Researcher: A tryptophan sits on a strand at this site on a bacterial DNA-cytosine methyltransferase, and a 75-residue minibinder is modelled against it.

The target sequence is: MPIVSTVRRLRRDQTDAERKLWFRLRDRRLNGLKFRRQVTIGHYIADFCCESARLILELDGGQHATQQDRDAERTAALEAQGYLVLRFWNNDVLQNMDGVLESILNTLRPVPPPPHPSPLPEGEREQT

The starting binder is: QKSVDEVLRLMEERMGENFYRILYLIKRNFKKKESRDGFAAYNFNQIVDRKGKGLKKEELEELKRKMFEEADELQ

Modelled complex:
């Protein structure tokens, strides 16, 4: 009884976290980025993927170390395909969505800082 | 430290652009004291553990220090 009810709650929390994060990512809502759900990459299905940023987001239902080895092998395979993988715990998505979104944005390629003054600033600004 | 330096060079070579994205994660999040134990720390430590597989504990800490130093040198 307690074990079965715990498993059902964890699966509900996983589904709720996925749904809640998707609501914030869908339709280019996060910085105009196009995310997709349940994306096949190699032999794995990523929870969320933004192809233009080569970014995969994975939701983790457990905070226990026993899943870290399998997650590490999965992550290494996805990185070999050129993706950066970020993982978030379901509780963090459910209870601190703003922190999750900030972390995602913090891994995006930065807008280059304004160049320090150069001898030819006008010509350089006309490039492209 | 040859083995730590080698791991660091391999990370940069094989991860390419994604190596610098990790450094920016470090620079932006760990400089904020409140985020040291949060999402950035979790993801950073996972990457260090994977890429530093086989390093001793002391060598893993040195790898982290070197990555912090490189992150601090970013613009």
């Amino acid at each position: 009884m307690p074990i079965v009810s715990t498993v059902r709650r964890l699966r509900r929390d996983q589904t709720d976290a996925e749904r809640k994060l998707w609501f914030r990512l869908r339709d280019r809502r996060l910085n105009g980025l196009k995310f997709r759900r349940q994306v096949t990459i190699g032999h794995y299905i990523a929870d969320f993927c933004c192809e233009s940023a080569r970014l995969i987001l994975e939701l983790d239902g457990g905070q226990h170390a026993t899943q870290q080895d399998r997650d590490a092998e999965r992550t290494a395979a996805l990185e070999a395909q050129g993706y950066l993988v970020l993982r978030f715990w379901n509780n963090d998505v459910l209870q601190n969505m703003d922190g999750v979104l900030e972390s995602i944005l913090n891994t995006l390629r930065p807008v280059p800082p304004p160049p320090h003054p150069s001898p030819l600033p006008e010509g350089e600004r006309e490039q492209t | 430290q040859k083995s730590v330096d080698e791991v660091l060079r391999l990370m940069e070579e094989r991860m390419g652009e994604n190596f610098y994205r990790i450094l920016y994660l470090i620079k932006r999040n760990f400089k904020k004291k409140e985020s040291r134990d949060g999402f950035a720390a979790y993801n950073f430590n996972q990457i260090v553990d994977r890429k530093g597989k086989g390093l001793k504990k002391e060598e893993l800490e040195e790898l982290k220090r070197k990555m912090f130093e490189e992150a601090d040198e970013l613009q």

How do they meet?

Modeller: All structures and outcomes here are computed predictions, with no experimental measurement behind them. That tryptophan, the target's Trp89, lies against Tyr42 of the binder's third helix. The same helix puts Phe39 against the target's Phe88 and Val100, and Arg50 and Lys51 beside its Glu79. The binder's second helix covers target residues Leu84, Asn106 and Thr107 and reaches a proline-rich loop.

Researcher: Call the best design so far the template. What does R21V do to it?

Modeller: The binder's Arg21, on helix 2, hydrogen-bonds to the target backbone at Ala53 and Thr107 and rests against Leu84. The candidate is predicted to bind worse. It has no reliable placement, plausibly because valine is short and its side chain cannot donate hydrogen bonds.

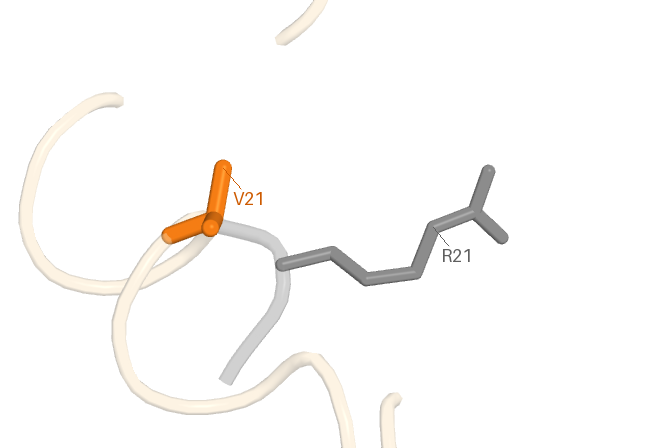
R21V, with the old binder overlaid on the new pose, the old side chain gray and the new one orange; target residues, otherwise blue, are too distant to appear. In every panel, a dashed line is a polar contact in that particular model; only those that persist from model to model count as bonds in the text.

Researcher: And a larger side chain there, R21F?

Modeller: This replaces the same backbone-bonding arginine, and predicted affinity is lower. The pose is uncertain, but bulk apparently does not substitute for arginine's polar tip.

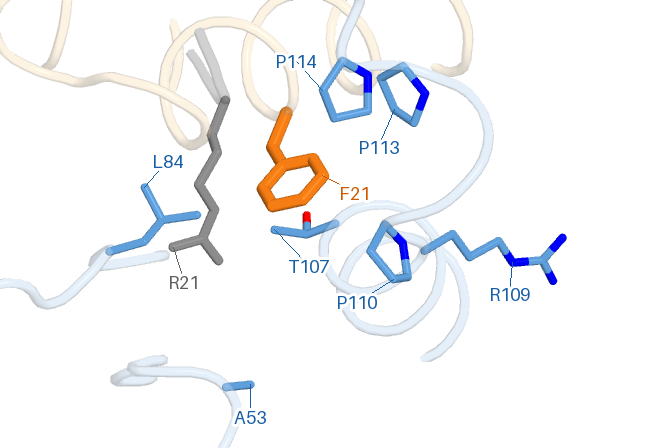
R21F beside target residues including Ala53, Leu84 and Thr107.

Researcher: What about R21W with Y24W?

Modeller: Along with Arg21, this changes the binder's Tyr24, which leans on the target's Pro110. The pair scores below the template, with no dependable pose. Losing arginine's bonds could explain that, although the two changes cannot be separated.

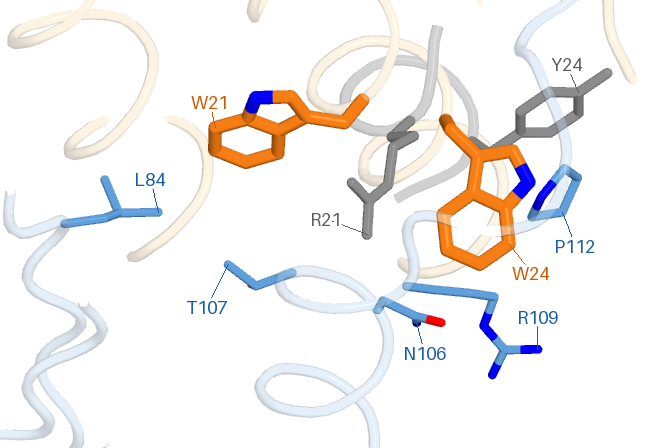
R21W and Y24W near target Leu84, Thr107 and Pro112, with the old binder overlaid on the new pose.

Researcher: How does F39M fare on helix 3?

Modeller: The binder's Phe39 sits against the target's Phe88, Asp92, Asn96, Gly99, Val100 and Ser103. Predicted affinity increases, and this candidate becomes the template. Methionine keeps those contacts except Ser103, so a flexible hydrophobic chain may fit the patch more comfortably than a rigid ring.

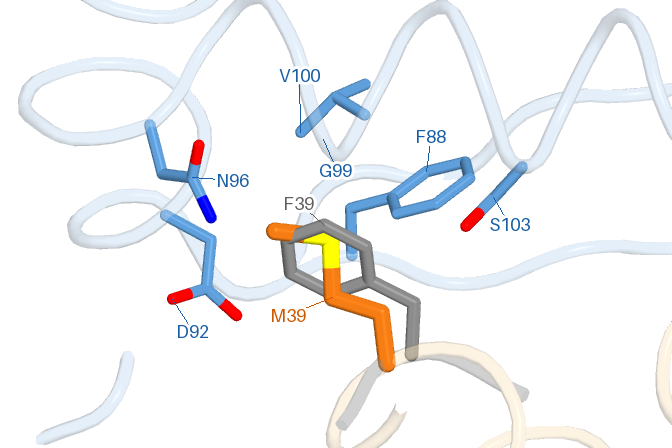
F39M among target residues including Phe88, Gly99 and Val100.

Researcher: What happens with Y24N and R50V together?

Modeller: In the template, Tyr24 only grazes the target's Asn106 and Pro110, while Arg50 lies against its Thr75 and forms a salt bridge with Glu79. The candidate is predicted to bind far worse and cannot be placed with confidence. Valine cannot make that salt bridge, a possible cause, but Y24N may contribute.

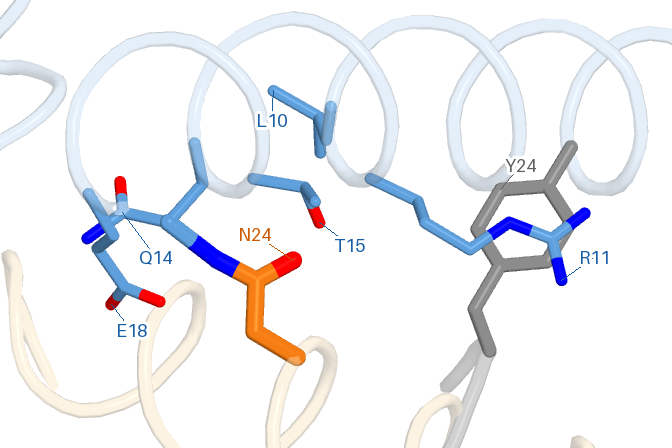
Y24N near target Leu10, Arg11 and Gln14, with the old binder overlaid on the new pose.

Researcher: And N18T with M39Q?

Modeller: The binder's Asn18, on helix 2, bonds to the backbone of target Gly82 and touches Leu84, while Met39 occupies the Phe88 patch. The predicted effect is strongly negative, and no trustworthy pose emerges. Glutamine may be too polar for that patch, or threonine may miss the backbone bond, or both.

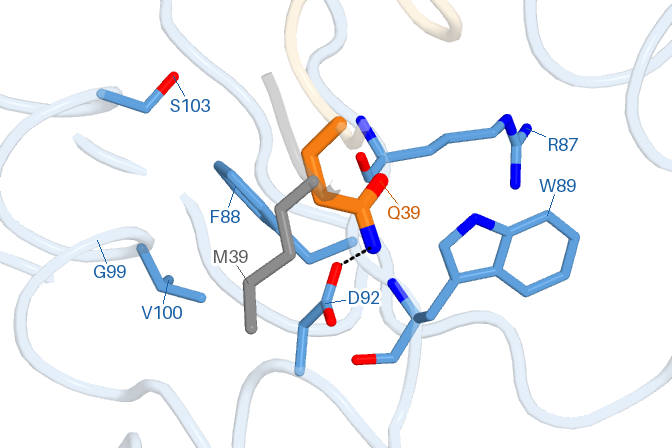
M39Q with target residues including Phe88, Asp92 and Val100.

Researcher: What does Q46R do?

Modeller: Gln46, on the binder's helix 3, just brushes the target's Arg87. Predicted affinity decreases sharply, leaving the pose unresolved. So faint a contact does not explain the loss, though a longer, positive side chain might crowd or repel Arg87.

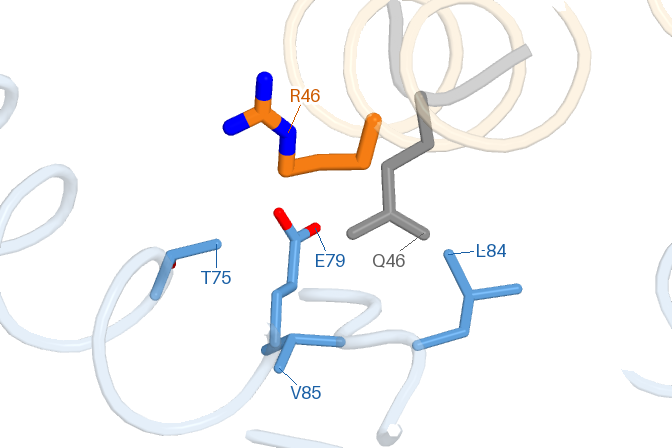
Q46R near target Thr75, Glu79, Leu84 and Val85, with the old binder overlaid on the new pose.

Researcher: Back on helix 2, what about R28Y?

Modeller: The binder's Arg28 lies against the target's Asn106 and bonds to its backbone. Predicted affinity is about the same, so the template stays. Tyrosine gives up the bond but contacts Asn106 and Arg109, and the binder's Tyr20 gains contact with target Val111 and Pro112. These effects may cancel.

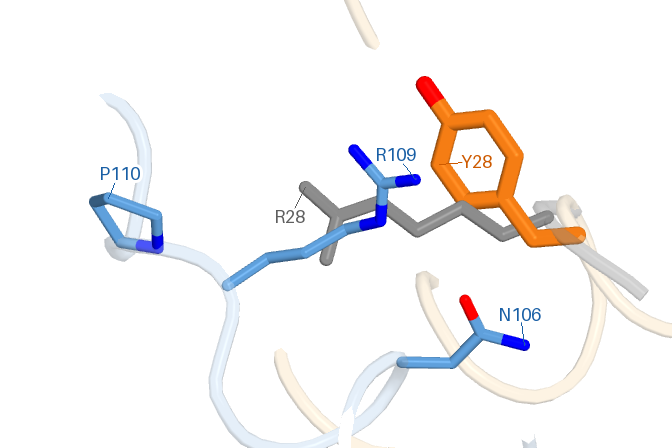
R28Y beside target Asn106, Arg109 and Pro110.

Researcher: N43Q lengthens a side chain by one carbon. What follows?

Modeller: Asn43, on the binder's helix 3, touches the target's Leu86 and hydrogen-bonds to the strand backbone at Arg87. The candidate scores below the template. Glutamine retains both interactions, but the binder's Met39 loses touch with target Asn96. Perhaps the extra length nudges the helix.

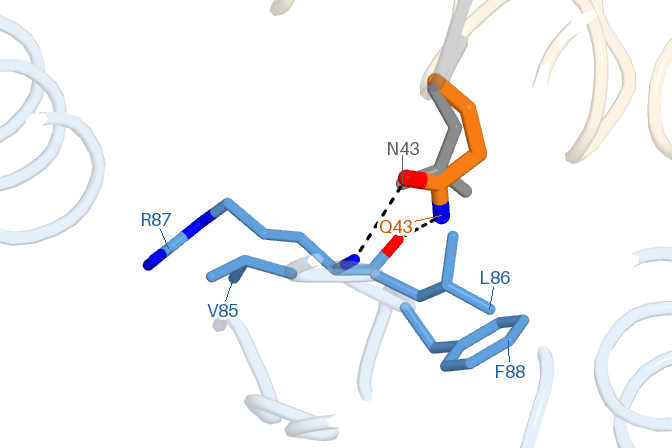
N43Q along target Val85, Leu86, Arg87 and Phe88.

Researcher: How about K33P with Y42V?

Modeller: Lys33 is in a binder loop without a lasting target contact. Tyr42 bonds to the target's Asp60 and lies against Arg87 and Trp89. Predicted affinity is much lower, and the placement is uncertain. Valine lacks tyrosine's reach and hydroxyl, but proline could also distort the loop.

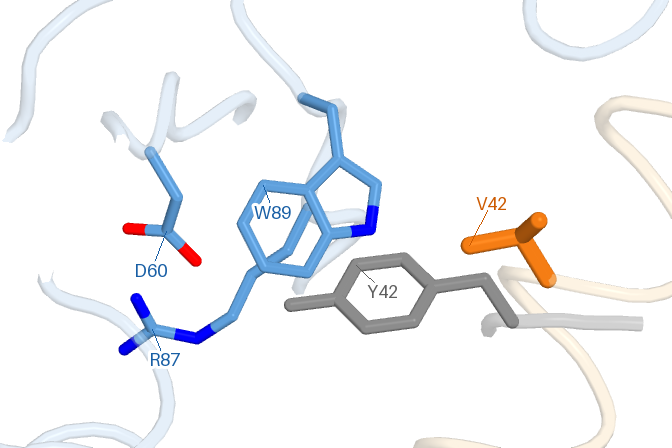
Y42V with target Asp60, Arg87 and Trp89.

Researcher: And N18Q with Y24V?

Modeller: The binder's Asn18 engages target Gly82 and Leu84, and its Tyr24 skims Asn106 and Pro110. This pair is predicted to bind worse. Gln18 keeps Leu84 but bonds to the backbone of Ala53 instead, and Val24 meets Thr107. Despite some gains nearby, the binder's Arg21 loses its Thr107 bond, and its Leu25 leaves target Ser103 and Thr107. Either change might be reseating helix 2.

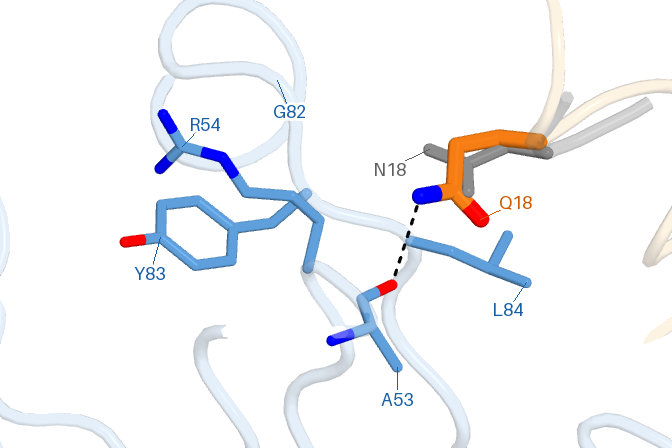
N18Q near target residues including Ala53, Gly82 and Leu84.

Researcher: What does a charge reversal, K32D, do?

Modeller: The binder's Lys32 sits in a loop and has no persistent target contact in this template. The predicted effect is neutral, and the change is not kept. Aspartate finds no steady partner either, which probably explains the tolerance.

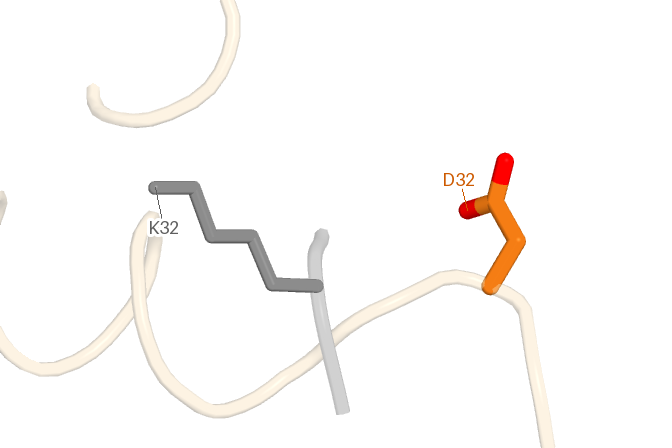
K32D, with the old binder overlaid on the new pose and no target residue near enough to draw.

Researcher: What about R21H?

Modeller: The binder's Arg21 still links the target backbone at Ala53 and Thr107, over Leu84. With histidine, predicted affinity decreases. It keeps the Thr107 bond and touches Leu108 and Val111, but loses Ala53 and Leu84, while the binder's Leu25 loses Ser103 and Thr107. Taken with valine and phenylalanine, this suggests the position needs both reach and hydrogen-bond donors.

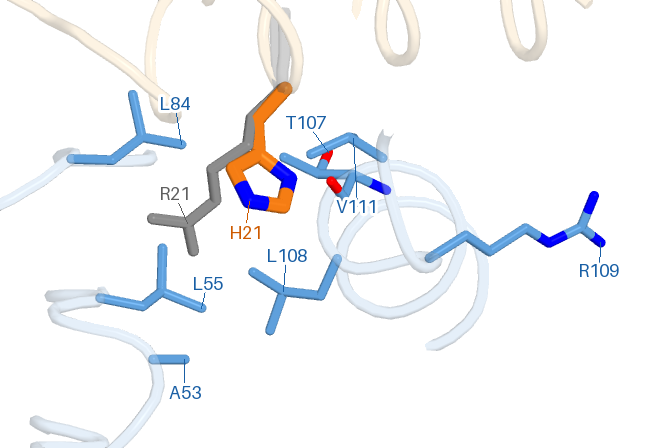
R21H among target residues including Ala53, Thr107, Leu108 and Val111.

Researcher: How do Y42V and N43S do together?

Modeller: These binder neighbors hold the target's Asp60 and its strand around Leu86, Arg87 and Trp89. The candidate scores far below the template and has no convincing pose. Shortening both side chains probably removes hydrogen bonds and packing, though each one's share is unknown.

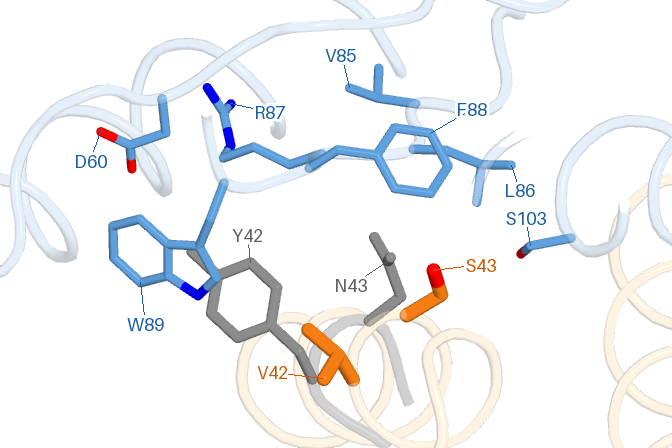
Y42V and N43S with target residues including Asp60, Leu86, Arg87 and Trp89.

Researcher: And Y42R alone?

Modeller: It replaces the tyrosine that bonds to target Asp60 and rests on Arg87 and Trp89. Predicted binding is essentially unchanged, so Tyr42 stays. Arginine preserves that packing and forms a salt bridge with Asp60, although the binder's Met39 loses Asn96. A long side chain with a donor at its tip seems able to do the same job.

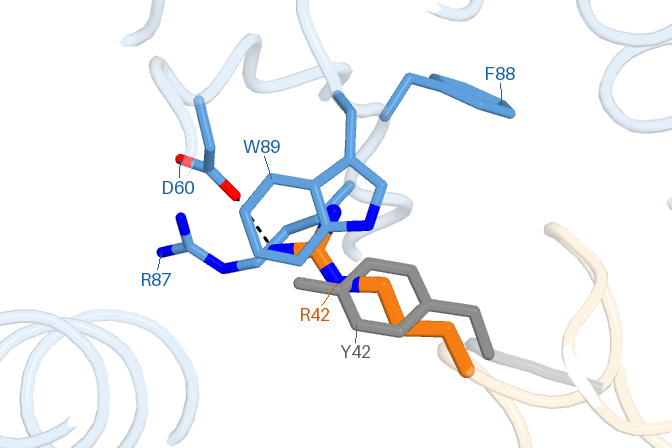
Y42R beside target Asp60, Arg87, Phe88 and Trp89.

Researcher: What if R28Y is paired with I47L?

Modeller: The binder's Arg28 holds target Asn106, while Ile47 on helix 3 has no stable target contact. The pair is predicted to bind better, and both changes enter the template. Tyr28 lies against Asn106 and Arg109, Leu47 lightly brushes target Glu79, and the binder's Asn29 gains a hydrogen bond to target Ser103. Since R28Y alone is neutral, I47L or the combination appears responsible, though leucine's faint contact hardly explains why.

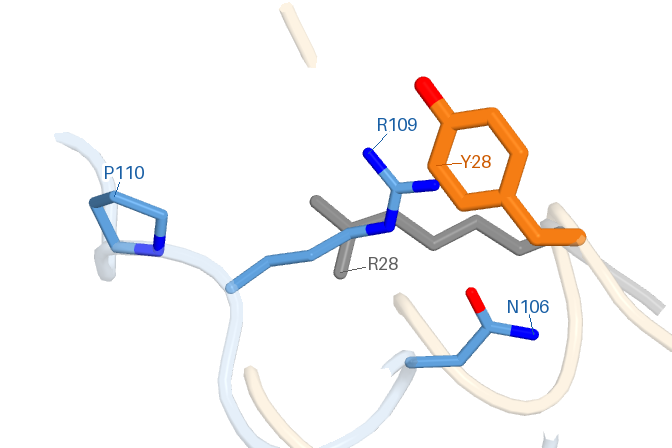
R28Y with target Asn106, Arg109 and Pro110.

Researcher: What is the effect of E17F?

Modeller: Glu17, on the binder's helix 2, rests against the target's Val111. Predicted affinity is far lower, with no reliable pose to inspect. The contacts leave the cause open, but a bulky ring may not fit beside that loop.

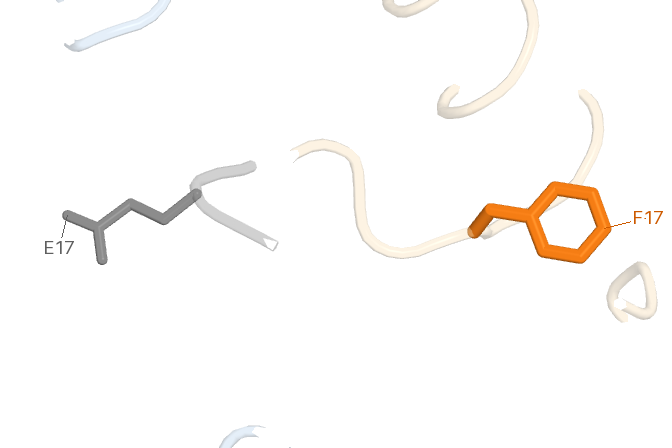
E17F, with the old binder overlaid on the new pose and no target residue within drawing range.

Researcher: How does M39I compare?

Modeller: The binder's Met39 contacts target Phe88, Asp92, Asn96, Gly99 and Val100. The predicted effect is positive, and Ile39 is carried forward. It keeps all of these but Asn96, suggesting that a compact hydrophobic fit matters more here than touching a wider area.

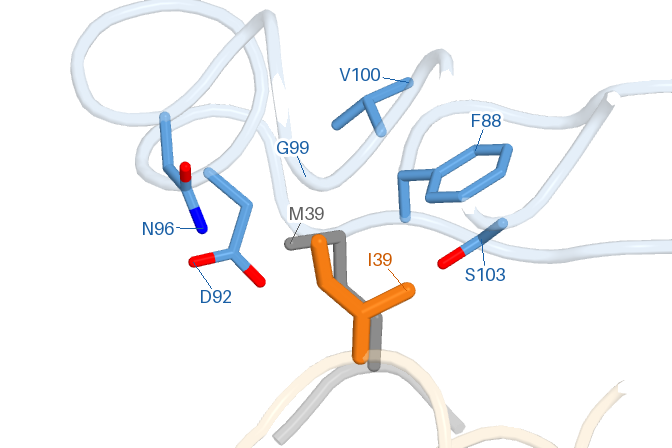
M39I among target residues including Phe88, Asp92, Gly99 and Val100.

Researcher: And Y28T with I39Y?

Modeller: The binder's Tyr28 meets target Asn106 and Arg109, and Ile39 sits on the Phe88 patch. This candidate is predicted to bind much worse. Thr28 touches and bonds to Asn106 but loses Arg109, while Tyr39 adds Ser103. Elsewhere, the binder's Tyr20 leaves Pro112, and its Tyr24 and Asn29 lose their bonds to Pro110 and Asn106, respectively. A large ring at 39 may displace the binder, but Y28T could also contribute.

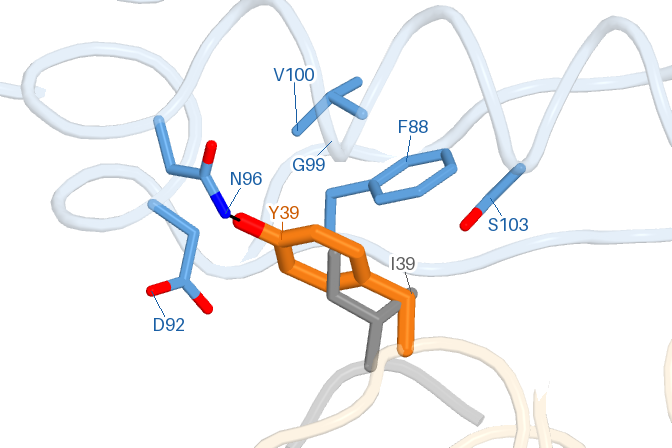
I39Y with target residues including Phe88, Val100 and Ser103.

Researcher: Which design comes out best overall?

Modeller: The one carrying R28Y, F39I and I47L relative to the start. It is predicted to bind far better than the starting binder, and its interface is modelled with confidence.

Its sequence is: QKSVDEVLRLMEERMGENFYRILYLIKYNFKKKESRDGIAAYNFNQLVDRKGKGLKKEELEELKRKMFEEADELQ

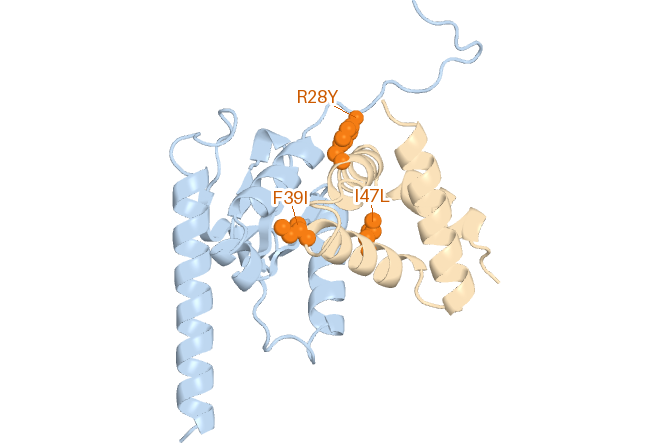
The whole final complex, with the target pale blue, the binder pale orange, and the changed side chains Tyr28, Ile39 and Leu47 as orange spheres.

Researcher: So what does this target want from a binder?

Modeller: On helix 3, the predictions favor a nonaromatic hydrophobic residue at 39 against the target's Phe88 and Val100, with isoleucine the best tried. Position 42 suits tyrosine or arginine, which reach target Asp60 while lying against Trp89. At 43, asparagine is preferred to glutamine for bonding to the strand backbone. The binder's Arg50 and Lys51 pair with target Glu79, though neither is tested alone.

On helix 2, they favor arginine at 21, bridging the target backbone at Ala53 and Thr107. The best design also keeps Asn18 bonded to target Gly82, Leu25 against Thr107, and Tyr20 and Tyr24 along the proline-rich loop. Tyr28 is favored in company with Leu47.

The predictions argue against valine or rings at binder position 21, phenylalanine at 17 and arginine at 46. With less certainty, because the changes come in pairs, they also disfavor valine at 42 or 50 and glutamine or tyrosine at 39.